# Tuning a nanobody against a DUF7668 domain-containing protein

The target is a DUF7668 domain-containing protein: MNKIEVEKNEEEELPIPDLWRPTFKAIVNAFVQKNYELSSGINNVNPVLENTAEQIKEYIEDYGEVLIELPDETWNTSVYICYGNYWNVLIDLYTEGEGLSDLVLKAEVRENNTEYLFDIRMVYVP

The starting nanobody, numbered sequentially like the target, is: EVQLQASGGGFVQPGGSLRLSCAASGYTSKYYVIGWFRQAPGKEREFVSAISSPLRNRTYYADSVKGRFTISRDNSKNTVYLQMNSLRAEDTATYYCAPKDGDGDNYYAENYAYWGQGTQVTVSS

Co-folded model of the target and the binder:
Amino acid sequence: MNKIEVEKNEEEELPIPDLWRPTFKAIVNAFVQKNYELSSGINNVNPVLENTAEQIKEYIEDYGEVLIELPDETWNTSVYICYGNYWNVLIDLYTEGEGLSDLVLKAEVRENNTEYLFDIRMVYVP
Amino acid sequence: EVQLQASGGGFVQPGGSLRLSCAASGYTSKYYVIGWFRQAPGKEREFVSAISSPLRNRTYYADSVKGRFTISRDNSKNTVYLQMNSLRAEDTATYYCAPKDGDGDNYYAENYAYWGQGTQVTVSS
Repeated sequence: MNKIEVEKNEEEELPIPDLWRPTFKAIVNAFVQKNYELSSGINNVNPVLENTAEQIKEYIEDYGEVLIELPDETWNTSVYICYGNYWNVLIDLYTEGEGLSDLVLKAEVRENNTEYLFDIRMVYVP
Repeated sequence: EVQLQASGGGFVQPGGSLRLSCAASGYTSKYYVIGWFRQAPGKEREFVSAISSPLRNRTYYADSVKGRFTISRDNSKNTVYLQMNSLRAEDTATYYCAPKDGDGDNYYAENYAYWGQGTQVTVSS
């Protein structure tokens, strides 16, 4: 069985499913390397449009602290919620000097047959 | 849909304290950010404070209120509180709470919906 069902609970936020965590780690690792377009590709992650990549770059680089790879602690506060046709995802980002930062990665995830497709929407400070 | 009722306003002297309450009624299945805004006569609503959903457990404050106001949530009562200390005349306003409708910056009133009744806070000597 190649696909694990992800809960479609439109009524509450839930912790990030284990099966999505490696993909988000790969995305953030690319951002740590300043690859905001994800130019080398990540399985099941749609390309990041030029304007979106510029916006992500601006928020990350202007933040004033150095982004680091996602630690396991992020899974304690990072969440998803079902919006019917897709899942909205918020990932708490970490920096070297602070640990937990004010930066949040927003993504959307959709079903595609036996897989999940990831769209990167923005990085922002709420 | 969620309806949020703000209460606890009143008349207080400068330096005093008040605690506002924001109680949810009706359907509460979407536990997004709950924000407090305030509006003085002739001005637009301005951001005061916000608290994230219970799982995210984050708080946000306007610079003008940091260190004086504290936002909290009591999940057992489905209520958000705004403890306002060291009140000043410029804090006089009608205070509103509302859920954030979607994602984006917590500071923009446009990102909030289902506005309930406000509660008046008057700070005067």

All structures and binding effects here are computed predictions, not measurements.

## 1. Y31R/G104P

Is Y31R/G104P predicted to bind less well than the starting design?

Result: Yes, far less well. Y31 in CDR1 originally grazes target E11, E12 and E13, while G104 in CDR3 grazes target Y124 and P126. The mutant has no reliable pose, so its contacts cannot tell us which substitution is responsible.

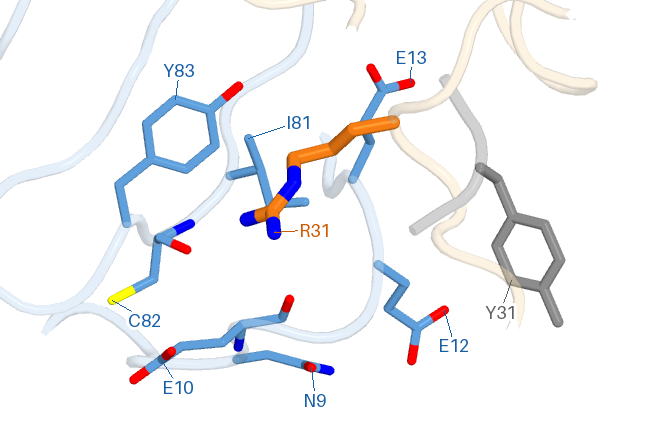
Y31R overlaid on the earlier pose near target E10, E12 and I81, with the old side chain gray, the new orange and target residues blue. Here and below, any dashes link polar atoms that lie close in one sampled model; a bond that most other predictions lack is treated as absent in the text.

## 2. S53Y/Y107M

Should we expect S53Y/Y107M to boost binding?

Result: No, expect a steep decline. S53 in CDR2 hydrogen-bonds to target E13, and Y107 in CDR3 brushes target P126. The mutant cannot be placed confidently. Tyrosine may be too bulky for the serine's spot, though Y107M could contribute.

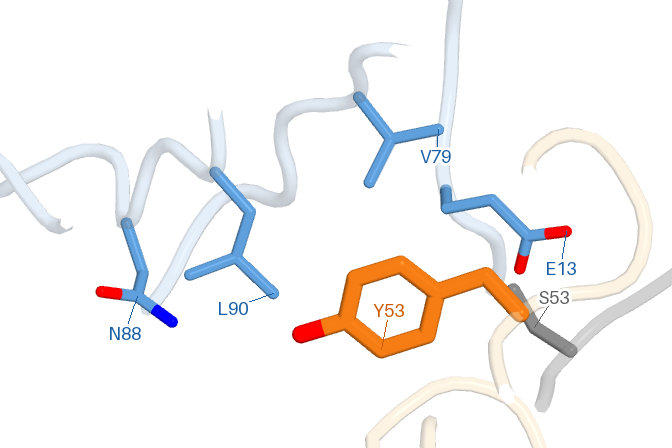
S53Y beside target E13, V79 and L90.

## 3. Y32I/S53A/L55R

Does Y32I/S53A/L55R help or hurt predicted binding?

Result: It hurts badly. The substitutions alter CDR1's Y32, which rests on target I81, remove S53's hydrogen-bonding hydroxyl, and add charge where CDR2's L55 meets target L14, P15 and V79. Without a dependable new pose, their effects cannot be separated.

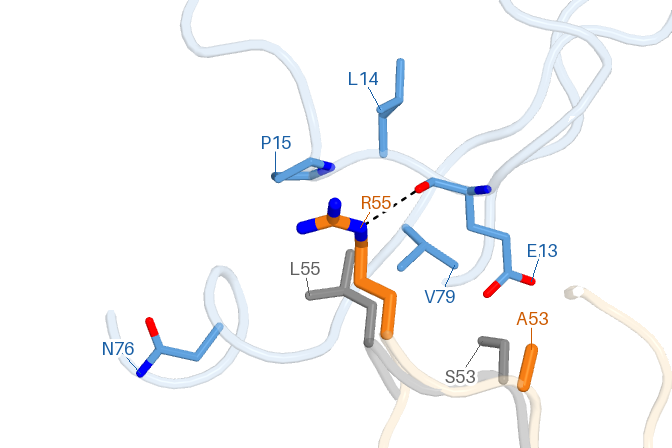
L55R and S53A near target E13, L14, P15 and V79.

## 4. R56Y/Y107E

Can R56Y/Y107E out-bind the starting design in the model?

Result: No, it falls far short, and its placement is uncertain. R56 in CDR2 forms a salt bridge with target D92, hydrogen-bonds to the T77 backbone and lies against V79 and L90. Tyrosine cannot replace that positive charge, a plausible cause, although the new acid at binder position 107 may also matter.

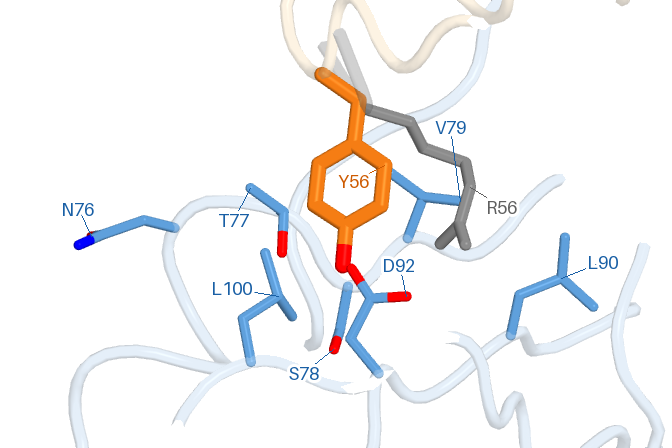
R56Y overlaid on the earlier pose near target T77, V79, L90 and D92.

## 5. Y32W/L55Q/G104S

Does Y32W/L55Q/G104S do anything to predicted binding?

Result: Yes, it weakens it. Tryptophan enlarges the side chain facing target I81, glutamine brings polarity to the hydrophobic patch around target L14, and serine reduces CDR3's flexibility. Any could be costly, and no clear pose emerges to settle it.

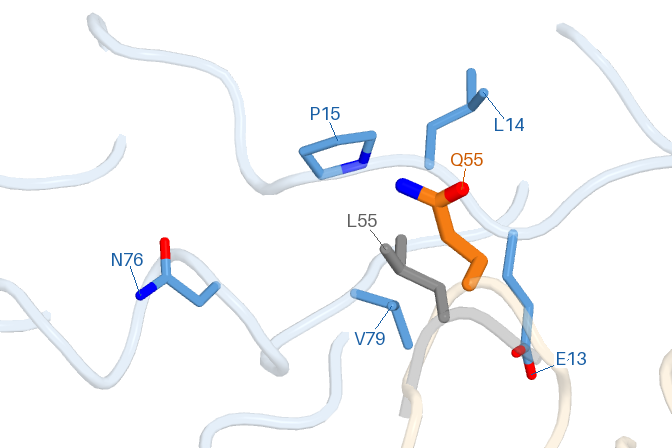
L55Q beside target L14, P15 and V79.

## 6. Y31R/N106V

Is Y31R/N106V predicted to bind less well than the starting design?

Result: No, it is predicted to bind far better, and becomes the current lead. Where Y31 only skims the surface, R31 hydrogen-bonds to the backbone of target E10 and leans on I81. V106 in CDR3 sits against target P126, as the asparagine does.

Elsewhere, binder K30 gains contact with target E12 and a backbone-to-backbone hydrogen bond with E13, and binder G104's backbone bonds to target Y124. Arginine plausibly suits the acidic stretch, and valine the nonpolar proline ring, but neither earns sole credit.

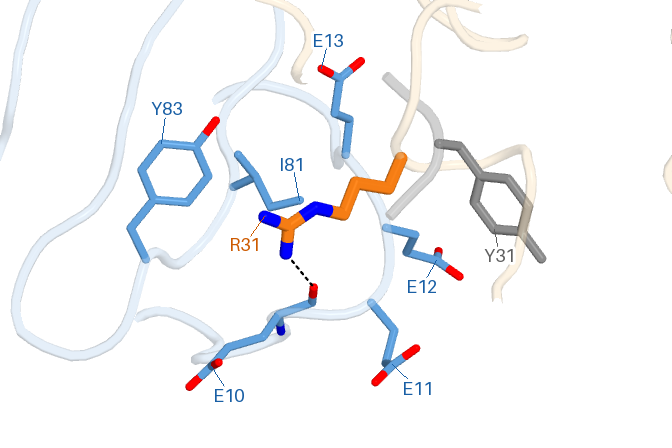
Y31R among target E10, E11, E12 and I81.

## 7. D103G/G104P

Should we expect D103G/G104P to improve on the current lead?

Result: No, expect a decline. D103 in CDR3 forms a salt bridge with target K106, whereas glycine makes no lasting contact. P104 rests against target Y124 but loses G104's backbone hydrogen bond to it. Mutant 1 also carries G104P, which casts suspicion on proline without isolating it.

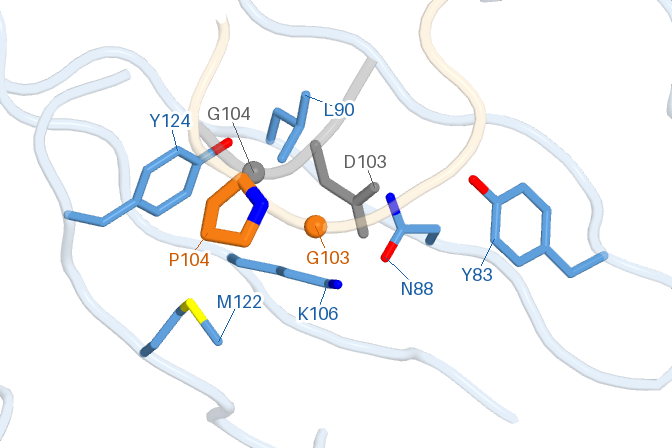
G104P and D103G near target K106, M122 and Y124.

## 8. Y27N/D103G

Does Y27N/D103G help or hurt modelled binding?

Result: It hurts greatly, leaving no trustworthy pose. The salt-bridge partner of target K106 is removed again. Y27 in CDR1 has no stable target contact in the current lead, so any cost there may involve loop shape.

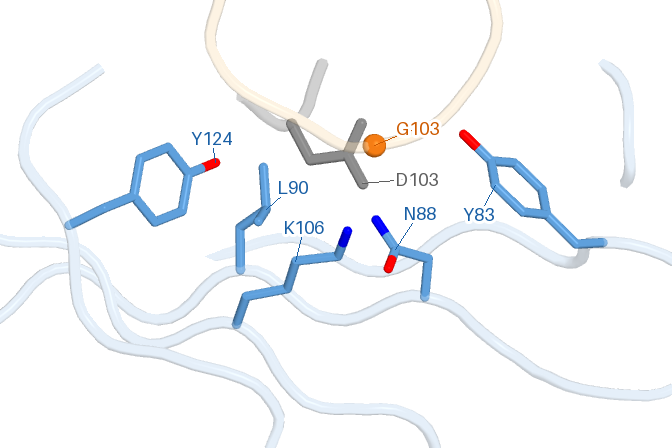
D103G near target N88, K106 and Y124.

## 9. D101Y/G104L/D105N

Can D101Y/G104L/D105N beat the current lead's predicted binding?

Result: No, it falls far short. In the current lead's CDR3, D101 brushes target Y83, G104 bonds to target Y124, and D105 skims target Y124 and P126. Replacing both acids and a flexible glycine might reshape the loop, but the mutant's pose is too uncertain to say.

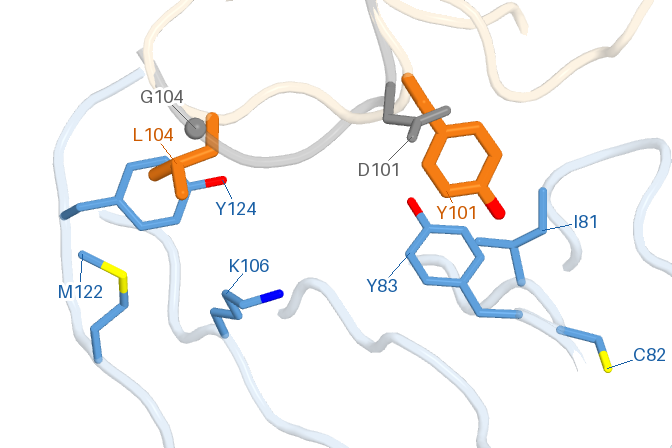
G104L and D101Y overlaid on the earlier pose near target Y83, M122 and Y124.

## 10. L55R/G104L

Does L55R/G104L change predicted binding at all?

Result: Not really, so the current lead stays. R55 keeps leucine's contacts with target L14, P15 and V79, adding a salt bridge to E12 and a hydrogen bond to the E13 backbone. L104 trades glycine's hydrogen bond for packing against target M122 and Y124.

Losses elsewhere may offset the gains: binder K30's backbone bond to target E13 disappears, as does binder D103's salt bridge.

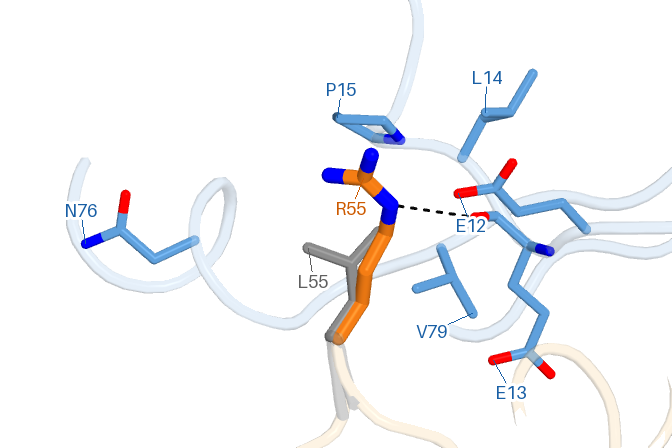
L55R among target E12, E13, L14, P15 and V79.

## 11. R31K/S53A/G104L

Is R31K/S53A/G104L expected to bind less well than the current lead?

Result: No, predicted binding improves, and all three substitutions carry forward. K31 keeps arginine's contacts with target E10 and I81 and adds E11. A53 gives up serine's hydrogen bond to target E13. L104 again settles against target M122 and Y124, while binder D103 exchanges its salt bridge for a hydrogen bond to target Y124 and contact with P126.

Leucine's hydrophobic packing may help, but mutants 9 and 10 show that it does not guarantee a gain.

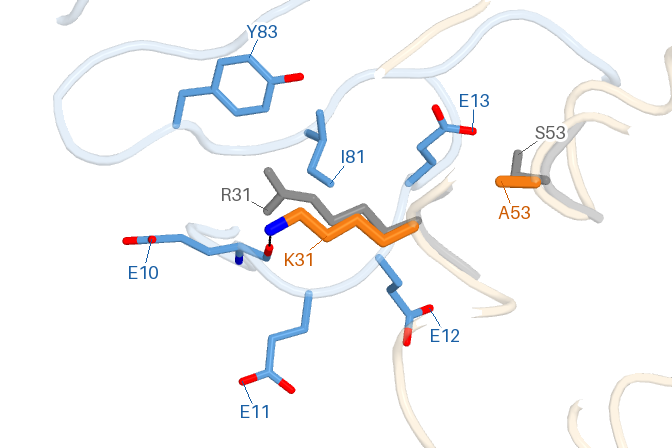
R31K and S53A near target E10, E11, E13 and I81.

## 12. A53D/R56S

Should we expect a boost from A53D/R56S?

Result: No, expect a large drop. Aspartate puts negative charge where alanine grazes target E13, and serine cannot reproduce R56's salt bridge to target D92 or its long reach. Repulsion and lost anchoring are reasonable guesses, since no convincing pose remains.

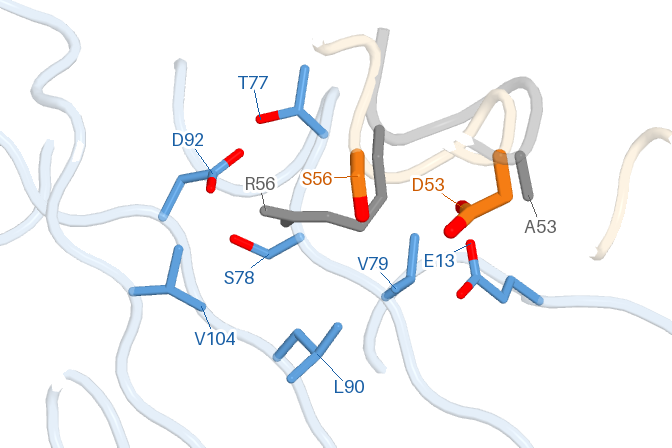
R56S and A53D overlaid on the earlier pose near target E13, V79 and D92.

## 13. R58E/L104F

Is R58E/L104F predicted to help or hurt?

Result: It hurts severely, and the model cannot settle on a placement. R58 in CDR2 pairs with target D92 and hydrogen-bonds to the S101 backbone, so glutamate probably turns attraction into repulsion. Phenylalanine might also fit target M122 and Y124 less comfortably than leucine.

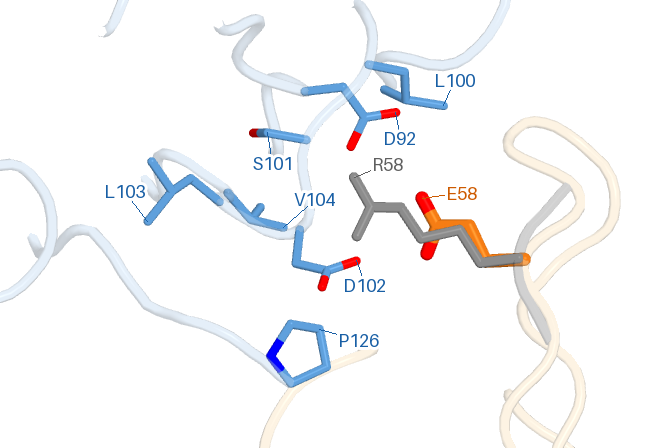
R58E overlaid on the earlier pose near target D92, S101 and D102.

## 14. K31R/D105G

Can K31R/D105G out-bind the current lead in the model?

Result: Yes, it can, and it takes over as the current lead. R31 touches the same target residues as lysine. G105 just reaches target P126, where aspartate has no consistent contact, and binder D101 gains a hydrogen bond to target Y83. Glycine may relax CDR3, but these small changes do not fully explain the gain.

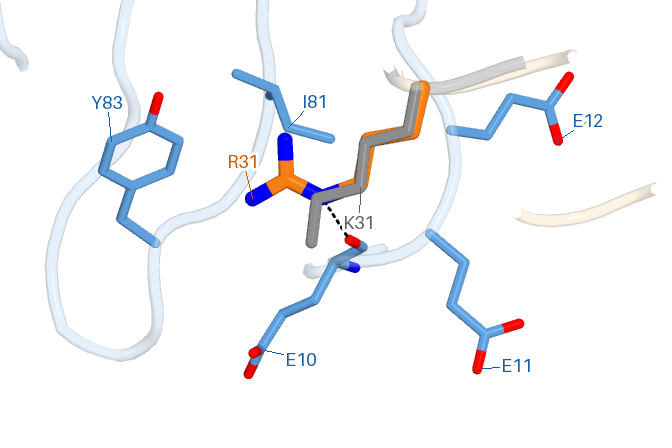
K31R beside target E10, E11 and I81.

## 15. Y27F/N57P

Does Y27F/N57P have any effect on predicted binding?

Result: Yes, it weakens it sharply. Y27 now rests against target E11, a contact F27 loses. P57 in CDR2 meets target T77, whereas asparagine has no steady partner, but binder K30 loses its backbone bond to target E13. The missing hydroxyl or proline's rigidity could be responsible.

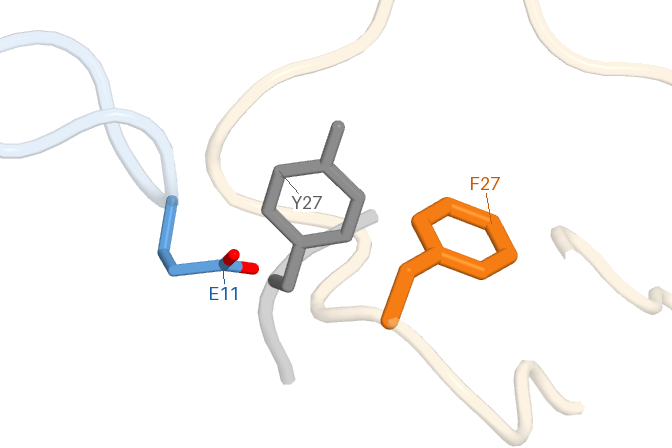
Y27F beside target E11, with the old binder overlaid on the new pose.

## What this target wants

The best design is mutant 14, carrying Y31R/S53A/G104L/D105G/N106V. It has a confidently modelled interface and is predicted to bind far better than the start.

Its sequence is: EVQLQASGGGFVQPGGSLRLSCAASGYTSKRYVIGWFRQAPGKEREFVSAISAPLRNRTYYADSVKGRFTISRDNSKNTVYLQMNSLRAEDTATYYCAPKDGDLGVYYAENYAYWGQGTQVTVSS

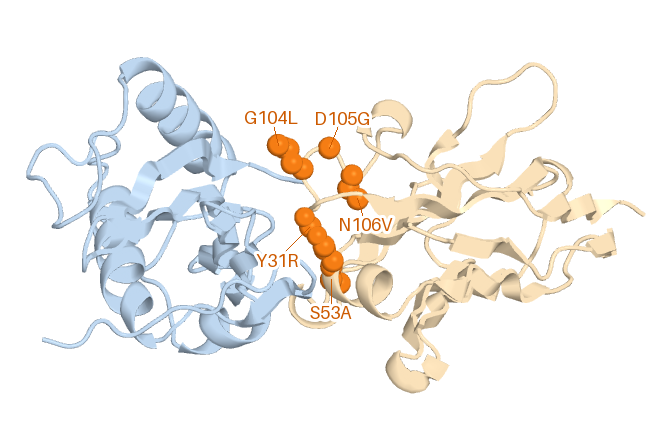
The final complex, with the target pale blue, the binder pale orange and side chains that differ from the start as orange spheres.

In CDR1, the predictions favor a long, positive side chain at 31 beside the target's acidic E10–E13 stretch, supported by binder Y27 and K30. In CDR2, they favor a small residue at 53, a side chain at 55 that can cover target L14, P15 and V79, and arginines at 56 and 58 facing target D92.

In CDR3, they favor hydrophobic L104 against target M122 and Y124, with flexible G105 next door. Binder V106 joins Y107 and framework Y60 around target P126, while binder D101 and D103 hydrogen-bond to target Y83 and Y124, respectively.

The predictions argue against replacing binder Y27, Y32, R56, R58 or D103, adding bulk or negative charge at 53, or placing proline at 57 or 104. Because every mutant combines substitutions, these preferences for individual positions remain inferences.